Interviewer: What surface does this 75-residue minibinder cover on its target, mitochondrial monothiol glutaredoxin-5 from Blastocystis?

The target is: MFRGITTFRLTGQLMKNYSRFPRVFFSSQSVDESDDDFKPKSKVKDENPEEVLKFIDKIVHDNKVMLFMKGTPTAPVCGFSLRVVNILKHLGCDFASANILTSPSVRQNLKTYSDWPTFPQLFINGEFVGGCDIVTDLYKSGELKKMLEDAGAIVHPEKK

The starting binder is: GMSEEEAFEEFMREVFSEDSLLSKEEMVEIFKEIYEEVRGNRRLLEMLKKYVEFYMDPDDPEFEREMREVLRALQ

Folding the sequences together gives this model.
């Protein structure tokens, strides 16, 4: 059983005596009713980098908070994308999102636009904030909450 | 009543919960530790592989390399 070592390293404070473990389900249930993803994919099919970069620029400036991720907020495909979604939801943040797996052109041009090679990528008021590691650090410090409040993006500031 | 597989799933949920927020470096180390705990159990090794794959990041070459080392040990 997984007693002691991982618990010790994970917390420094977690109990050493695991006589019980909490139940975990990664449910693969259908979650398509809350899908509010960005949809104008036809505008980027031409694969012209200048047009794609203009499209990206418009999207990030048209939305107070814009998240480019692998998957959707209701069905993330990557654990790092899931983490940023969970942080934003915990803070009560309204955000727009786009699944970069549906557009290789947008995925590639986002790396150029943000000068950042990984996903997720978070933008606030048109400015690139960071990927998962940076967003996590800003969340832990309280700075992310302040940035979202200043942007007027917090709708439900309570914990879930 | 709780099976070993159910206990593993509950443990993994806690490890990757919003209260944990592991860095990539911490995640690699924790996956290595979990491997040593489950290496004698084929079913748990299969379950662990799914978690490792879910956290793979091909856009981060150094992390991807470390995670592929973990996957190689799981074979």
């Amino acid at each position: 059983m997984f007693r002691g070592i991982t618990t010790f390293r994970l917390t420094g404070q977690l109990m050493k005596n695991y006589s019980r473990f909490p139940r975990v389900f990664f449910s693969s249930q259908s979650v398509d009713e809350s899908d509010d993803d960005f949809k104008p994919k036809s505008k980027v099919k031409d694969e012209n980098p200048e047009e794609v970069l203009k499209f990206i620029d418009k999207i990030v400036h048209d939305n107070k908070v814009m998240l480019f991720m692998k998957g959707t907020p209701t069905a993330p495909v990557c654990g790092f994308s899931l983490r940023v979604v969970n942080i934003l939801k915990h803070l009560g943040c309204d955000f727009a999102s786009a699944n970069i797996l549906t557009s290789p052109s947008v995925r590639q041009n986002l790396k150029t636009y943000s000068d950042w090679p990984t996903f997720p990528q978070l933008f606030i008021n048109g400015e690139f904030v960071g990927g998962c590691d940076i967003v996590t650090d800003l969340y832990k410090s309280g700075e992310l909450k302040k940035m979202l409040e200043d942007a007027g993006a917090i709708v439900h500031p309570e914990k879930k | 009543g709780m099976s070993e597989e159910e206990a593993f799933e509950e443990f993994m949920r806690e490890v990757f919960s919003e209260d944990s927020l592991l860095s990539k470096e911490e995640m690699v180390e924790i996956f290595k530790e979990i491997y040593e705990e489950v290496r004698g159990n084929r079913r748990l090794l299969e379950m662990l592989k799914k978690y490792v794959e879910f956290y793979m990041d091909p856009d981060d070459p150094e992390f991807e390399r470390e995670m592929r080392e973990v996957l190689r040990a799981l074979q």

Designer: It covers a largely nonpolar patch around target Phe80, the basic Lys70, Arg107 and Lys111, a site between Arg83 and Tyr139, and parts of the target's N-terminal region. All structures and binding effects here are predictions, not measurements.

Interviewer: Is the p.Tyr55Val, p.Asp57Gly variant predicted to be the better binder?

Designer: No, predicted worse. Binder Tyr55 and Asp57 originally both touch target Phe80, and Asp57 pairs with target Lys70. The variant has no reliable pose, but losing the ring, the charge or both may be responsible.

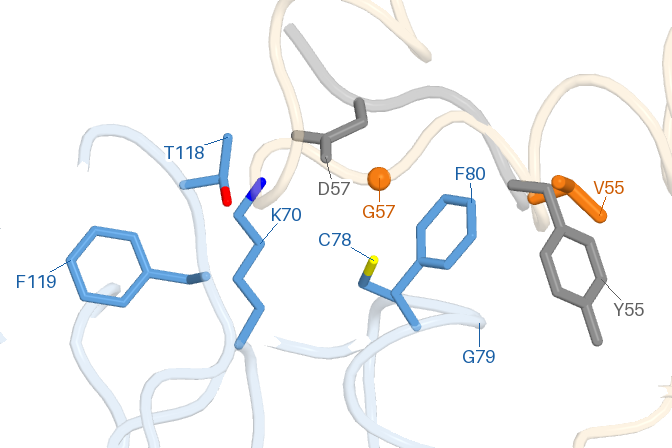
Changes p.Tyr55Val and p.Asp57Gly on the earlier pose, with old side chains gray, new ones orange and target residues, including Lys70 and Phe80, blue. Each close-up shows one of several predicted models, with close polar atoms joined by dashes; the discussion ignores those that don't recur across predictions.

Interviewer: Do p.Leu21Asp and p.Arg68Glu weaken or strengthen the grip?

Designer: They weaken the predicted grip. Binder Leu21, in a loop, nestles against target Arg83, Thr136, Tyr139 and Lys140, while binder Arg68 has no lasting contact. The new pose is uncertain, but aspartate probably replaces that nonpolar packing poorly.

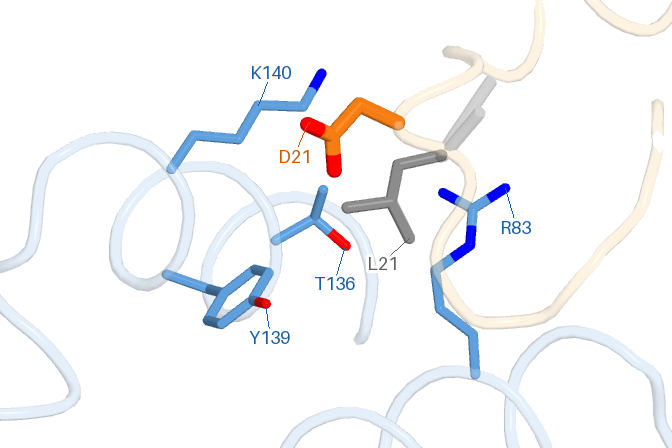
Change p.Leu21Asp on the earlier pose, beside target Arg83 and Tyr139.

Interviewer: Do p.Val38Asp and p.Phe54His impair binding?

Designer: Yes, predicted binding is impaired. Phe54, on binder helix 3, lies against target Val77, Cys78, Gly79 and Leu82, which may disfavor polar histidine. Binder Val38 has no steady target partner, and the variant cannot be placed confidently.

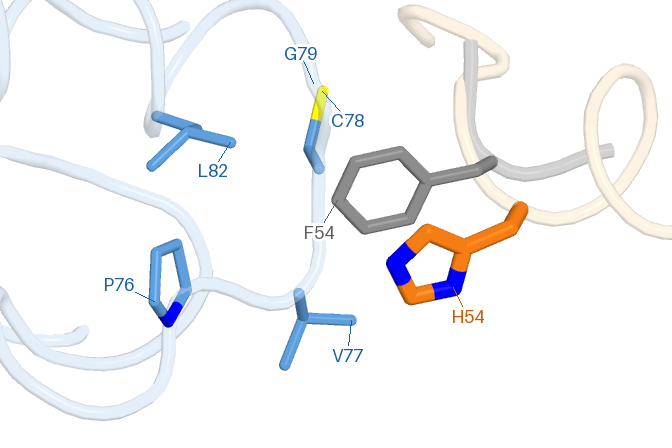
Change p.Phe54His on the earlier pose, beside target Val77 and Leu82.

Interviewer: What is your verdict on p.Glu6Arg with p.Asp57Glu?

Designer: Unfavorable; computed binding goes down. Binder Glu6 only grazes target Arg23, whereas binder Asp57 forms a salt bridge with target Lys70. Glutamate keeps the charge but may be too long, though no dependable pose confirms that.

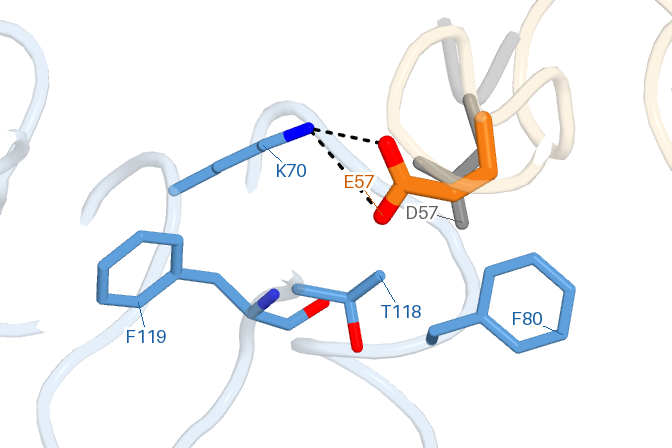
Change p.Asp57Glu near target Lys70 and Phe80.

Interviewer: Would p.Phe8Gln and p.Asp60Val be worth keeping?

Designer: No, predicted binding declines. Binder Phe8 has no regular contact, and binder Asp60 just brushes target Thr118. With the new pose unresolved, the contacts don't explain this.

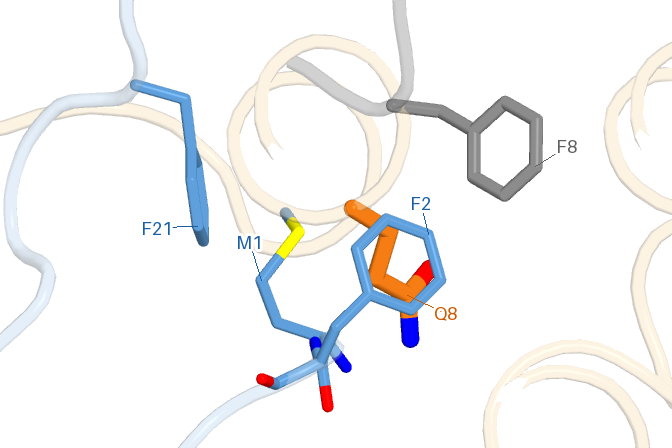
Change p.Phe8Gln on the earlier pose, near target Phe2 and Phe21.

Interviewer: Is the p.Glu33Asp, p.Phe63Val variant expected to bind better?

Designer: No, predicted comparable. Binder Glu33 rests on target Ile5, and binder Phe63 on target Phe80. Shortening both leaves the pose uncertain, but suggests neither side chain is essential at this stage. The starting binder remains the best design so far.

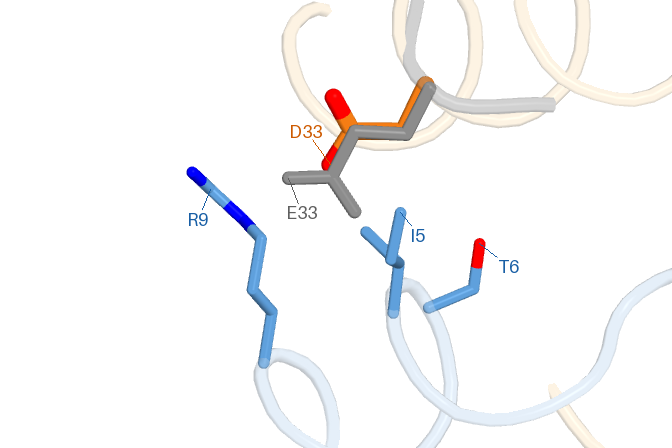
Change p.Glu33Asp on the earlier pose, near target Ile5 and Arg9.

Interviewer: Do p.Glu10Tyr and p.Glu33Trp loosen or tighten the hold?

Designer: They loosen the modelled hold. Binder Glu10 and Glu33 lean on target Phe21 and Ile5, respectively. Bulky rings may fit badly there, but the variant's contacts are unclear.

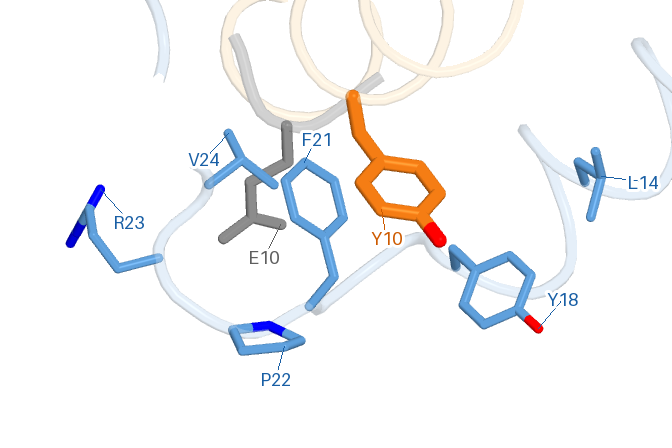
Change p.Glu10Tyr near target Phe21 and Arg23.

Interviewer: Does the trial of p.Arg13Lys and p.Leu22Pro impair binding?

Designer: No, it improves predicted binding, and both changes carry forward. Binder Arg13 touches target Pro22 and Arg23, hydrogen-bonding to the former's backbone; in the shifted pose, Lys13 has no steady contact. The binder's new Pro22 keeps leucine's backbone hydrogen bond to target Arg83. Proline may stiffen the loop, but neither change is tested alone.

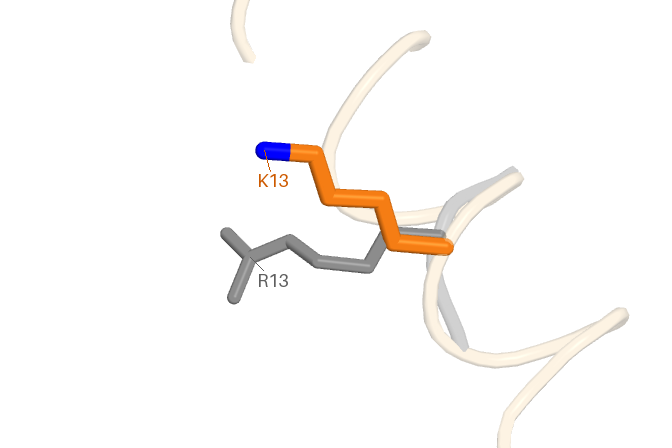
Change p.Arg13Lys, with the old binder on the new pose and no target residue nearby.

Interviewer: How would you judge p.Tyr51Trp with p.Phe63Tyr?

Designer: Very favorable; predicted binding rises sharply, making this the best design so far. The pose moves, and binder position 51 has no stable contact just before or after. Tyr63, on binder helix 4, meets target Phe80 as phenylalanine does, now carrying a hydroxyl. These contacts don't account for the gain.

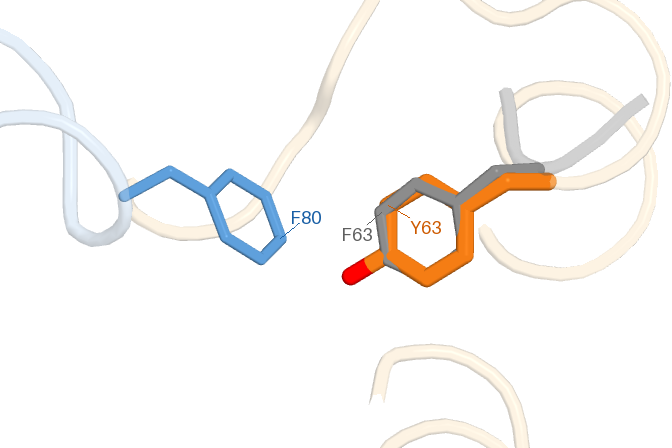
Change p.Phe63Tyr beside target Phe80, with the old binder on the new pose.

Interviewer: Would p.Phe11Asn and p.Glu26Gln be worth adopting?

Designer: Not especially; computed binding barely changes, so neither stays. Neither binder position holds the target steadily before or after. The pose shifts and binder Glu18 leaves target His90, at no evident cost.

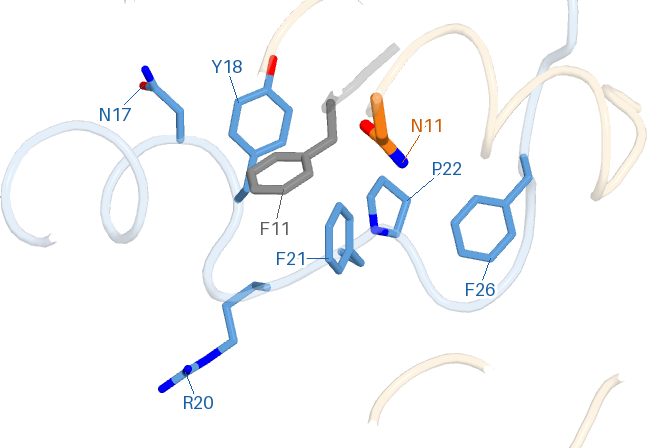
Change p.Phe11Asn with target Tyr18 and Phe21.

Interviewer: Is the p.Val15Leu, p.Tyr63Phe variant predicted to bind better?

Designer: No, predicted far worse. In an altered pose, binder Leu15 skims target Arg9, where valine has no steady contact, and binder Phe63 still meets target Phe80. Together with the earlier gain, this suggests the tyrosine hydroxyl matters, although both trials include another change.

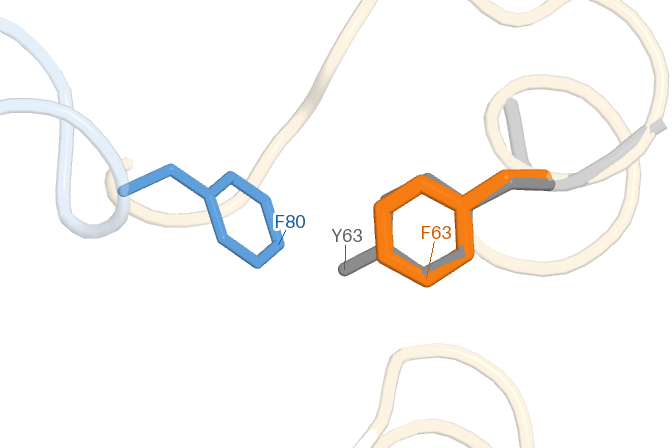
Change p.Tyr63Phe beside target Phe80, with the old binder on the new pose.

Interviewer: Do p.Pro22Gln and p.Asp59Asn weaken or strengthen the grip?

Designer: They greatly weaken the predicted grip. Binder Asp59, in a loop, forms salt bridges with target Lys70, Arg107 and Lys111, which neutral asparagine cannot do. Binder Pro22 bonds to target Arg83 through its backbone, and glutamine may slacken that loop. No trustworthy pose emerges, and either could matter.

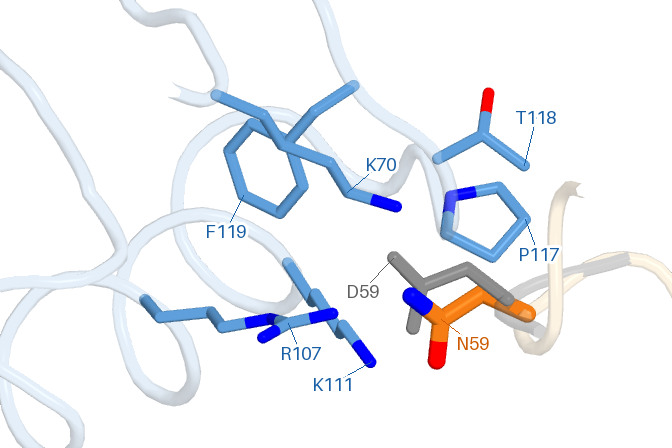
Change p.Asp59Asn on the earlier pose, among target Lys70, Arg107 and Lys111.

Interviewer: Do p.Phe54Tyr and p.Tyr63Arg impair binding?

Designer: Yes, predicted binding suffers severely. A hydroxyl at binder position 54 may crowd the patch around target Val77, while arginine removes the binder ring facing target Phe80. Both are inferences, since the variant's placement is unreliable.

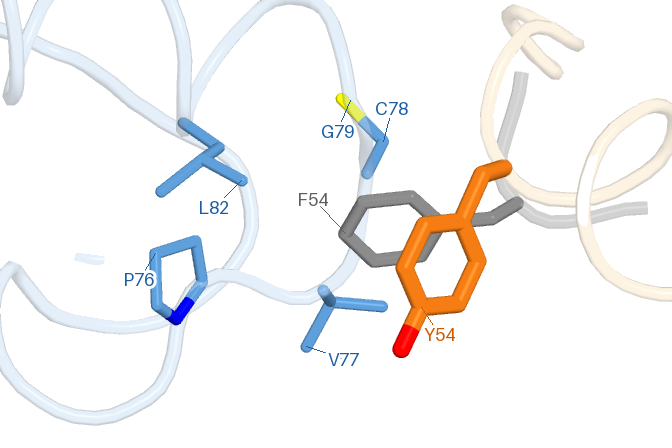
Change p.Phe54Tyr on the earlier pose, beside target Val77 and Leu82.

Interviewer: What verdict would you give p.Leu21Glu with p.Lys24Ile?

Designer: Very unfavorable; expected binding drops steeply. The pose is undetermined, but an acid again replaces the binder leucine lying against target Thr136 and Tyr139. Binder Lys24 also rests on target Phe80, and branched isoleucine may not mimic its long, flexible chain.

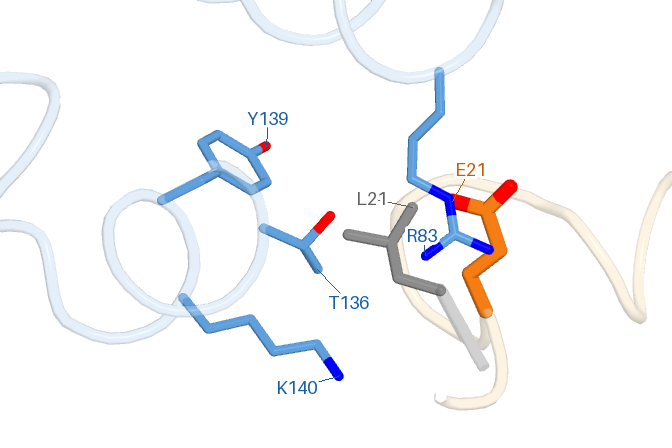
Change p.Leu21Glu on the earlier pose, beside target Thr136 and Tyr139.

Interviewer: Would p.Phe8Trp and p.Glu37Ile be worth keeping?

Designer: No, modelled binding declines. Neither binder position engages the target consistently, before or after. The binder shifts and its Glu18 loses target His90, but that also happens in a neutral trial, so the cause is unclear.

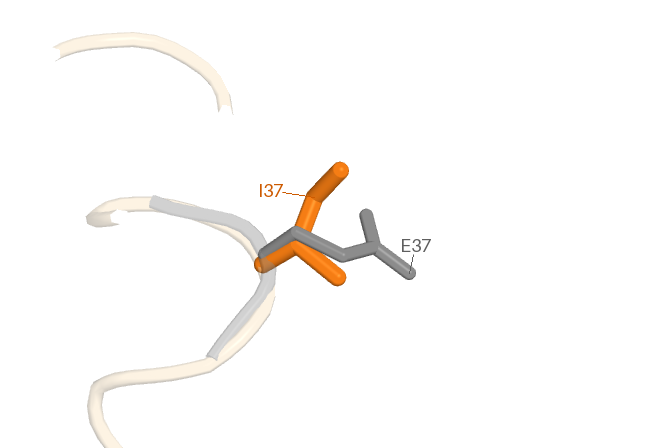
Change p.Glu37Ile, with the old binder on the new pose and no target residue nearby.

Interviewer: Is the p.Glu18Leu, p.Tyr35Glu variant predicted to be the better binder?

Designer: Yes, predicted far better, and both changes stay. Binder Glu18 touches only target His90, whereas Leu18 also reaches target Asn86 and Ile87, plausibly giving that helix face a better nonpolar partner. The pose adjusts, bringing binder Phe11 onto target Phe8. Binder position 35 has no steady contact either way, but could contribute indirectly.

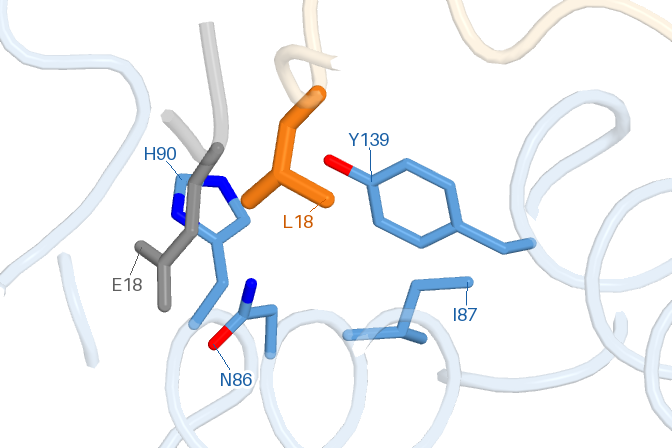
Change p.Glu18Leu beside target Asn86, Ile87 and His90.

Interviewer: Do p.Glu33Leu and p.Phe54Ile loosen or tighten the hold?

Designer: They greatly loosen the predicted hold. Binder Ile54 keeps the backbone hydrogen bond to target Gly79 and contact with Cys78, but loses Val77 and Leu82, suggesting the ring's reach matters. As the pose shifts, binder positions 33, 11 and 57 also part from target Ile5, Phe8 and Phe80, respectively.

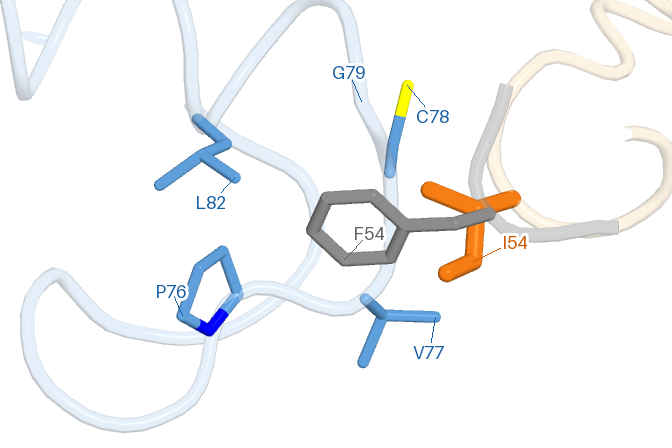
Change p.Phe54Ile with target Val77, Cys78 and Leu82.

Interviewer: Do p.Leu18Val and p.Leu21Phe impair binding?

Designer: Yes, computed binding is impaired. Binder Val18 keeps target His90 but trades Asn86 and Ile87 for Tyr139. Binder Phe21 settles on target Phe80 and Arg83, giving up Thr136, Tyr139 and the backbone bond to Lys140. Target Arg83 now bonds to the backbone of binder Ser17 and Val18 instead of Pro22. The two leucines seem to seat this loop better.

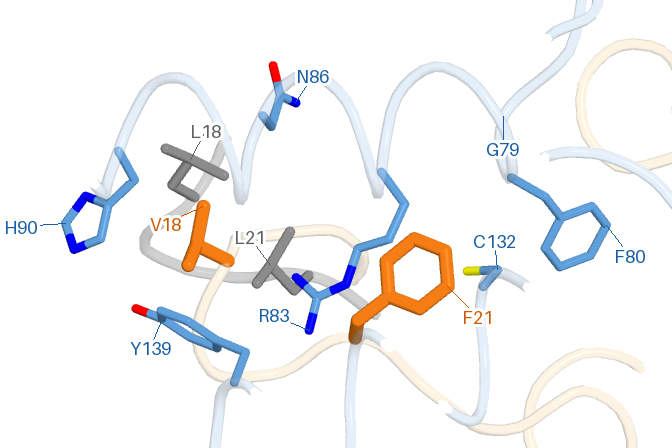
Changes p.Leu21Phe and p.Leu18Val with target Phe80, Arg83, His90 and Tyr139.

Interviewer: Which design is best overall?

Designer: The one carrying p.Arg13Lys, p.Glu18Leu, p.Leu22Pro, p.Tyr35Glu, p.Tyr51Trp and p.Phe63Tyr. It is predicted to bind far better than the start, with a confidently modelled interface.

Its sequence is: GMSEEEAFEEFMKEVFSLDSLPSKEEMVEIFKEIEEEVRGNRRLLEMLKKWVEFYMDPDDPEYEREMREVLRALQ

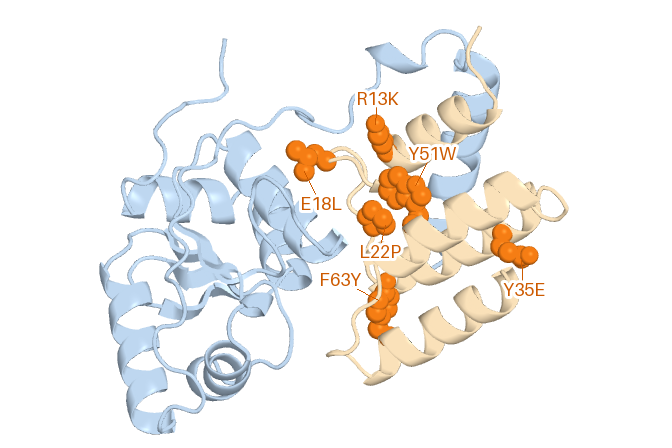
The final complex, with the target pale blue, the binder pale orange and changed side chains as orange spheres.

Interviewer: What does this target want from a binder?

Designer: The predictions favor leucines at binder positions 18 and 21, facing target Ile87 and Tyr139, followed by a proline whose backbone bonds to target Arg83. They favor binder Phe54 against target Val77 and Leu82, and binder Tyr55 and Tyr63 around target Phe80, alongside binder Lys24 and Met27. Short acids, binder Asp57 and Asp59, suit the target's basic cluster. Binder Phe11, Ile34 and Glu37 also cover target Phe8, though their importance is less clear.

Because the changes come in pairs, each preference is an inference. Still, the predictions argue against an acid or a ring at binder position 21, histidine, tyrosine or isoleucine at 54, giving up tyrosine at 63, lengthening Asp57, or removing the charge at 57 or 59.